Design review of an antibody Fv against a DUF3024 domain-containing protein

The binder covers a mixed surface on the DUF3024 domain-containing protein of Pseudonocardia thermophila. Strands carry charged and polar side chains, the loop between them presents an arginine, a tyrosine and a leucine, and a separate loop is acidic. All structures and binding outcomes described here are computational predictions, and none is measured.

Target sequence: MSMVLAEEVRRRVAQWCAAQVSGVERRHRQVGYTVRGEVVTIADRRAPRYPELSTSWTSEPLVQLRLEDPAAGRWVAYRPGAEEGTWEPAGRSGEDPVALLDDVLAATR

Starting Fv: VH: QVQLQESGPGLVKPSQTLSLTCTVSAYSITSIGYWNWIRQHPGKGLEWIGYIVENGKTVYNPSLKSRVTISRDTSKNQFSLKLSSVTAADTAVYYCARLREYPSGFSWGQGTTLTVSS VL: DIQMTQSPSSLSASVGDRVTITCRASQNIENDLAWYQQKPGKVPKPLIYSSYSLESGVPSRFSGSGSGTDFTLTISSLQPEDVATYFCHQAYSKLWTFGAGTKLELK

This is the structural model for those sequences.
């Protein structure tokens, strides 16, 4: 039986994502998240280059958080791997997933 | 990283239809991106032929549009070029290629030489 | 249709020289210009996207600049392995065009 992401954590992640993009920028860029169990994936979404083709917004993965020690509340961060759809350890972990997102993004700058 | 490989007949007679296939691995051809055919005539620059996007829409070079069809077979993870009524002027190296918008990247196949000769 | 005019069509330079290649678009394409390197018998290799952003693995001696209609590829100190033909490419319009290319040779 898989564990389910706590509603409070999901809400805090959603708020964090919304805060990453300014009001003007929102017309063509979003930071989004998806959840599967207690795995949260953050993605950079961009509006299509040629609106007349009616293609989808792109969605490129930025970071994935996994709750790997539920008893300790320990989240581990992953970055996109070399192959699409794969993940590699980012070398960061922590008990607050939102603080971990800030830490990982600062490290990738 | 996406891998692309062209295949085709190598030699086609004038007035026939050229048919090339690009076999794609590591990514689905329904992934977001521009799935292109581009050619290069002997000793010359690159000419964009057209692309198919993830929703199946196609865009073609206006100079070739009346003779070009780009299509896909998602079950085989392939997309194809048909160019009708070929002449010697269509002799070139033909590349398939994928443009990805973000992060930006343009991946090319190795190319396949097509010769139009009597 | 957006036409891309490259100049010069060819040039010769010595190892260590600063090399500049230009590309002009027939209309404003903002910064939606890419540069490619093609060595003889090889496939084109992406160098720069969005006018100034280096592709992964491209040496820092390559740089790009410009916006609107006039764009420049610069090699700050030419190396022997930089002998190639260079192409610009616009994707501002859904109808893509390439420049005719600039053949770079050693003196």

Numbering runs sequentially along each chain rather than by an antibody scheme, and binder residues are labelled heavy or light. Each mutant is compared with the parent sequence, meaning the best design up to that point.

1. The change is light Asp32 to Ala, in CDR-L1, where the aspartate forms a salt bridge with target Arg49. The mutant is strongly disfavored by the calculation and is dropped. No reliable placement on the target emerges, so its contacts cannot be read. Alanine has no charge to offer the arginine, which suggests that this ion pair helps anchor the Fv.

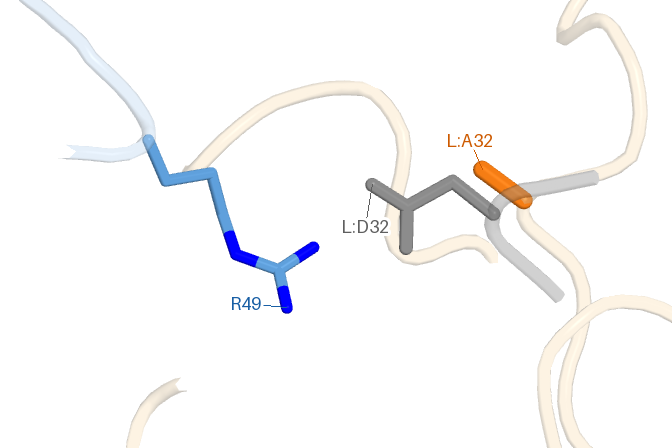
Light Asp32 to Ala near target Arg49, with the mutant overlaid on the parent's pose, the old side chain gray, the new one orange and the target residue blue. Dashes in these pictures mark polar contacts in a single prediction; the discussion ignores those that don't recur across predictions.

2. Heavy Val53 to Leu is paired with light Ser93 to Val. The original valine, in CDR-H2, rests against target Thr55, and the serine, in CDR-L3, hydrogen-bonds through its backbone to target Tyr50. Predicted affinity is much lower, and the starting sequence remains the parent. The model finds no dependable binding arrangement. A longer side chain at heavy 53 or a branched one at light 93 may disturb the fit, but their effects cannot be separated.

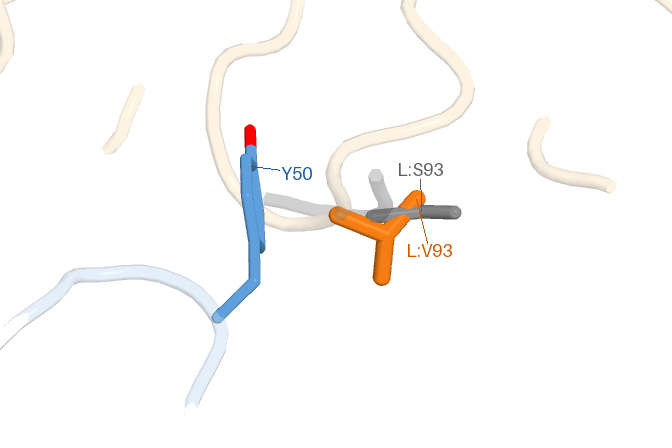
Light Ser93 to Val beside target Tyr50, with the mutant superimposed on the parent's pose.

3. Heavy Ala26 to Leu alters a CDR-H1 residue that has no consistent contact with the target. The change is predicted to be beneficial and enters the parent sequence. The leucine lies against target Glu83, and its backbone hydrogen-bonds to that of target Glu84. Elsewhere, heavy Glu101 gains contact with target Thr58, while heavy Lys57 loses a hydrogen bond to target Ser54. The larger side chain probably helps settle CDR-H1 against the acidic loop.

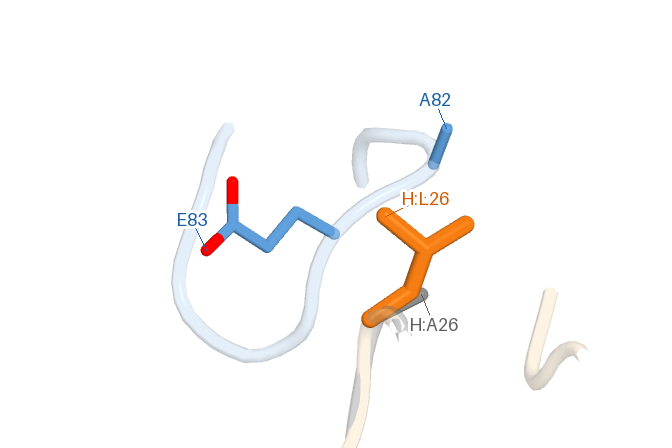
Heavy Ala26 to Leu with target Ala82 and Glu83, the earlier binder overlaid on the mutant's pose.

4. Heavy Tyr51 to Trp replaces a CDR-H2 ring that touches target Leu53. This is expected to hurt considerably, and the tyrosine stays. The tryptophan reaches both Tyr50 and Leu53 of the target, while heavy Glu101 loses contact with target Thr58. The contacts alone do not explain so large a penalty, though the bulkier ring may crowd the target loop.

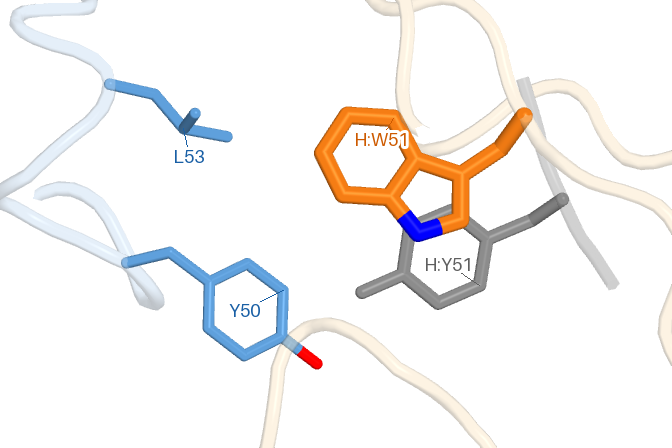
Heavy Tyr51 to Trp, shown with target Tyr50 and Leu53.

5. Two CDR-H1 changes come together, heavy Ser28 to Lys and heavy Ile32 to Val. The serine backbone hydrogen-bonds to target Glu84, and the isoleucine sits against target Thr58. The pair is predicted to be neutral and is not carried forward. Both contacts persist, plausibly because a backbone bond can survive a side-chain swap and valine preserves the branched shape of isoleucine.

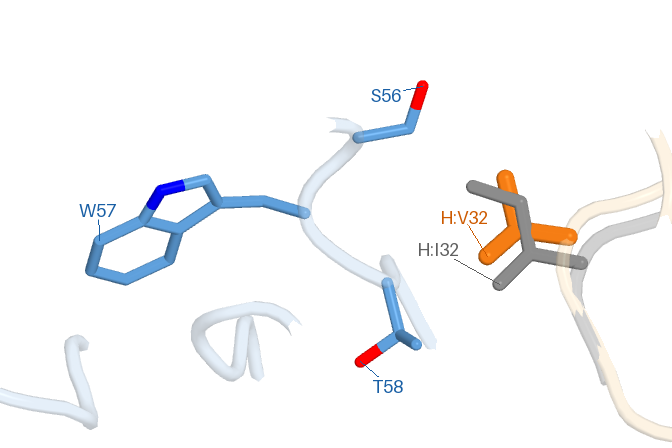
Heavy Ile32 to Val beside target Ser56, Trp57 and Thr58.

6. This mutant combines heavy Leu99 to Phe and heavy Glu101 to His, both in CDR-H3. The leucine makes no lasting target contact, while the glutamate lies against target Arg46, Arg49 and Thr58. The calculation favors the pair, and both join the parent sequence. The histidine contacts target Arg49 and Tyr50, hydrogen-bonding to the latter, and heavy Pro103 gains contact with target Glu60. A polar ring may suit this arginine and tyrosine surface. The phenylalanine still does not engage the target but could shape the loop from within, so neither change can take sole credit.

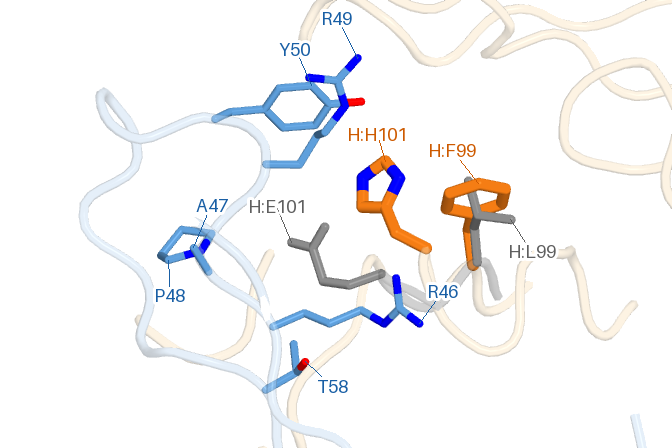
Heavy Glu101 to His and heavy Leu99 to Phe, with target Arg46, Ala47, Pro48, Arg49, Tyr50 and Thr58.

7. Heavy Gly33 to His adds a side chain at a CDR-H1 position with no regular target contact. Predicted affinity is higher, and this mutant becomes the parent sequence. The histidine hydrogen-bonds to target Glu60 and heavy Ile32 now also touches target Ser56, although heavy His101 loses its hydrogen bond to target Tyr50. The gain likely comes from giving the strand's carboxylate a partner that glycine could not supply.

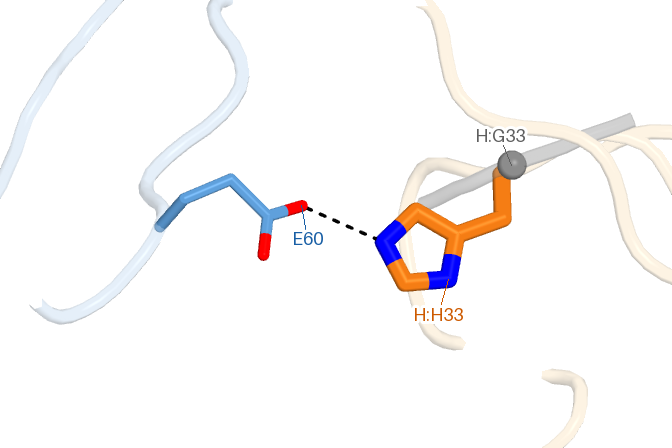
Heavy Gly33 to His, shown with target Glu60.

8. Light Ala91 to Arg changes a CDR-L3 residue whose backbone hydrogen-bonds to target Tyr50. Predicted affinity is about the same, so the alanine is retained. The arginine makes the same backbone bond, which probably explains the tolerance. Heavy Tyr102 and Pro103 lose contact with target Glu60 at no evident net cost.

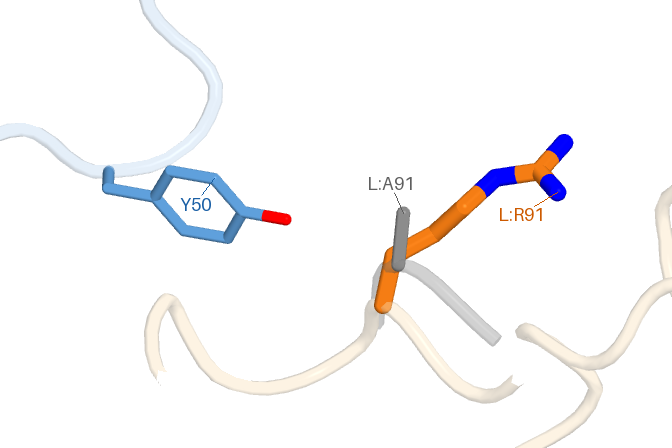
Light Ala91 to Arg next to target Tyr50.

9. In heavy Tyr34 to Lys, the original CDR-H1 ring rests against target Tyr50. The change is predicted to be deleterious and is set aside. The lysine still touches that tyrosine, while heavy Tyr102 and Pro103 part from target Glu60. Mutant 8 tolerates those same losses, so the likelier cause is that a flexible, charged chain makes a poorer neighbor for the target's ring.

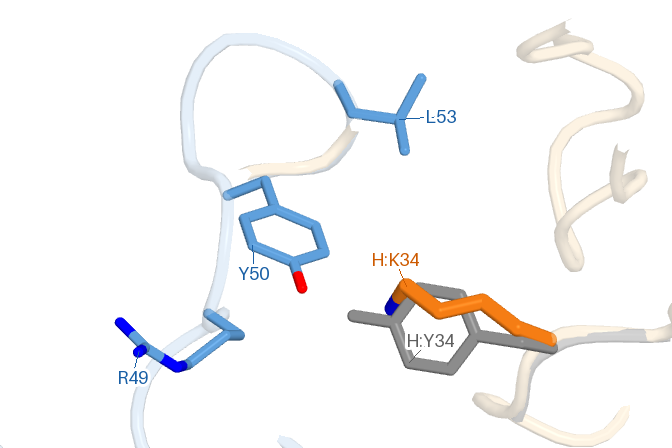
Heavy Tyr34 to Lys with target Arg49, Tyr50 and Leu53.

10. Heavy Leu26 to Asn accompanies heavy Lys57 to Phe. The leucine touches target Glu83 and shares a backbone hydrogen bond with target Glu84, and the CDR-H2 lysine lies along target Leu53. Together the changes are expected to hurt, and neither is kept. All these contacts survive, so they do not explain the result. Asparagine may offer poorer nonpolar packing, or the rigid phenylalanine may fit less well than lysine.

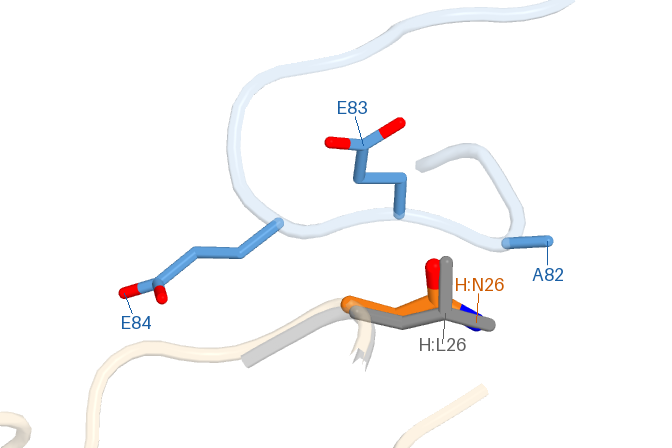
Heavy Leu26 to Asn beside target Ala82, Glu83 and Glu84.

11. Heavy Tyr102 to Phe removes the hydroxyl from a CDR-H3 ring that lies across target Asp44, Arg46 and Glu60. The calculation is essentially indifferent, and the parent sequence stands. Phenylalanine covers the same residues, suggesting that the ring matters more than its hydroxyl.

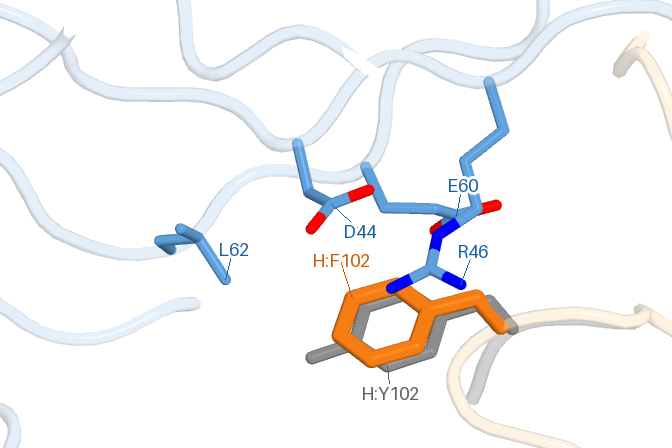
Heavy Tyr102 to Phe with target Asp44, Arg46, Glu60 and Leu62.

12. Heavy Tyr102 to Lys replaces that same ring over target Asp44, Arg46 and Glu60. The mutant is predicted to be strongly deleterious and is discarded. Of those residues, the lysine touches only the arginine, bringing two positive charges close. Heavy Pro103 loses contact with target Glu60, while the backbone of light Tyr92 gains a hydrogen bond to target Arg49. Repulsion and the loss of a broad, flat side chain probably both contribute.

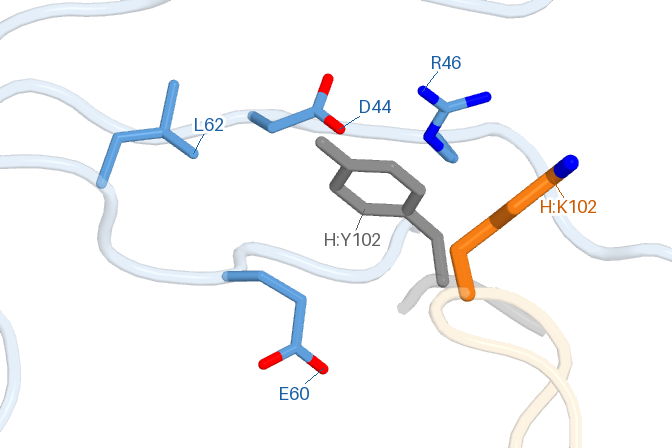
Heavy Tyr102 to Lys with target Asp44, Arg46, Glu60 and Leu62.

13. Heavy Tyr51 to Ser shortens the CDR-H2 side chain that meets target Leu53. It is expected neither to help nor to hurt, and the parent keeps tyrosine. The serine has no persistent target contact, but heavy Glu54 gains a hydrogen bond to target Ser56 and light Lys94 forms a salt bridge with target Glu52. These may compensate. Taken with mutant 4, the position seems to tolerate lost bulk much better than added bulk.

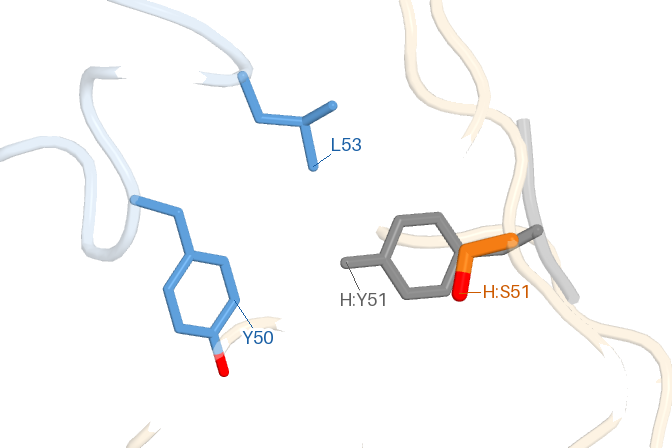
Heavy Tyr51 to Ser near target Tyr50 and Leu53.

14. The changes are heavy Ile32 to His and heavy His101 to Tyr. The isoleucine touches target Ser56 and Thr58, and the original histidine contacts target Arg49 and Tyr50, hydrogen-bonding to the arginine. The combination is predicted to be neutral and is not adopted. Heavy His32 keeps contact with target Thr58 and bonds to the backbone of target Ser59, while heavy Tyr101 touches both loop residues and bonds to target Tyr50. Heavy Lys57 regains its hydrogen bond to target Ser54. However, heavy Arg100 loses a salt bridge with target Glu60, and heavy Tyr102 leaves target Asp44 and Glu60, so gains and losses may cancel.

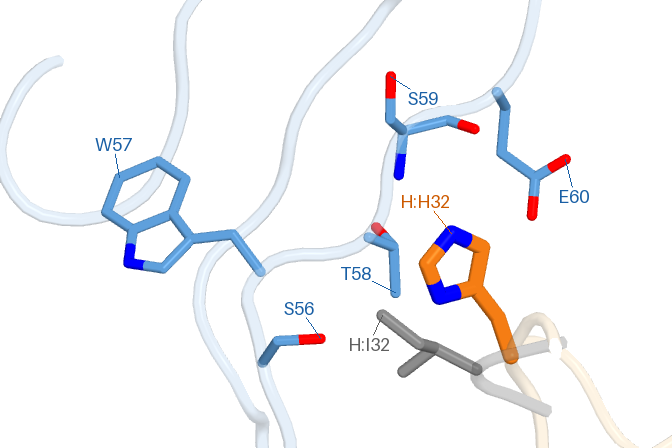
Heavy Ile32 to His with target Ser56, Trp57, Thr58, Ser59 and Glu60.

15. Heavy Glu54 to His is combined with light Ala91 to Leu. The CDR-H2 glutamate hydrogen-bonds to target Ser54, as the alanine backbone does to target Tyr50. Predicted affinity is essentially unchanged, and the parent sequence is retained. Both bonds remain, probably because histidine can also partner a serine and the other bond uses the main chain. Heavy Ile32 loses contact with target Ser56, heavy Pro103 with target Glu60, and light Ser93 loses its bond to target Tyr50, without apparent net penalty.

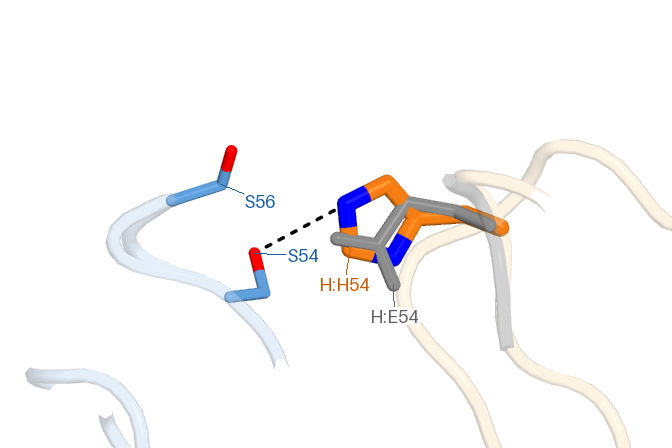
Heavy Glu54 to His beside target Ser54 and Ser56.

The best design overall is mutant 7, which carries four heavy-chain changes: Ala26 to Leu, Gly33 to His, Leu99 to Phe and Glu101 to His. Its predicted affinity is much higher than that of the start, and its interface is modelled with confidence.

Final Fv: VH: QVQLQESGPGLVKPSQTLSLTCTVSLYSITSIHYWNWIRQHPGKGLEWIGYIVENGKTVYNPSLKSRVTISRDTSKNQFSLKLSSVTAADTAVYYCARFRHYPSGFSWGQGTTLTVSS VL: DIQMTQSPSSLSASVGDRVTITCRASQNIENDLAWYQQKPGKVPKPLIYSSYSLESGVPSRFSGSGSGTDFTLTISSLQPEDVATYFCHQAYSKLWTFGAGTKLELK

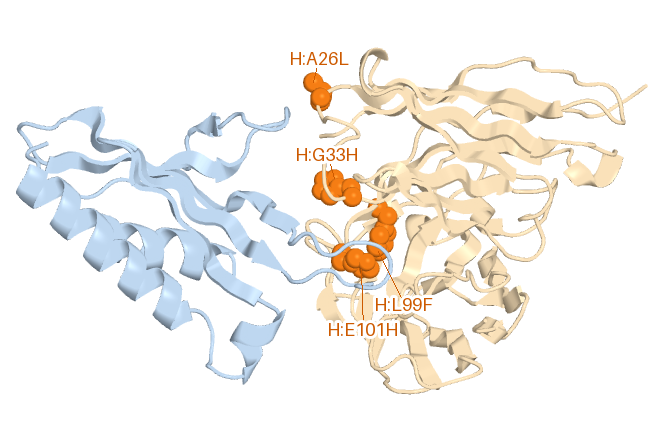
The whole final complex, with the target pale blue, the binder pale orange and side chains that differ from the start shown as orange spheres.

At the target loop bearing Arg49, Tyr50 and Leu53, the predictions favor an acid at light 32 for the arginine and an aromatic ring at heavy 34 for the tyrosine. Light Trp96 and the backbones of light 91 and 93 also hydrogen-bond to that tyrosine, with light 91 accepting quite different side chains. Heavy His101 meets the same loop and is favored together with heavy Phe99.

On the strands, the predictions favor tyrosine or phenylalanine at heavy 102 and a hydrogen-bonding histidine at heavy 33, which joins heavy Arg100 at target Glu60. At the acidic loop, they favor leucine at heavy 26. They argue against removing the light 32 carboxylate, putting lysine at heavy 34 or 102, and enlarging heavy 51 to tryptophan. Heavy Leu53 with light Val93, and heavy Asn26 with heavy Phe57, are disfavored as pairs, with the individual effects unresolved.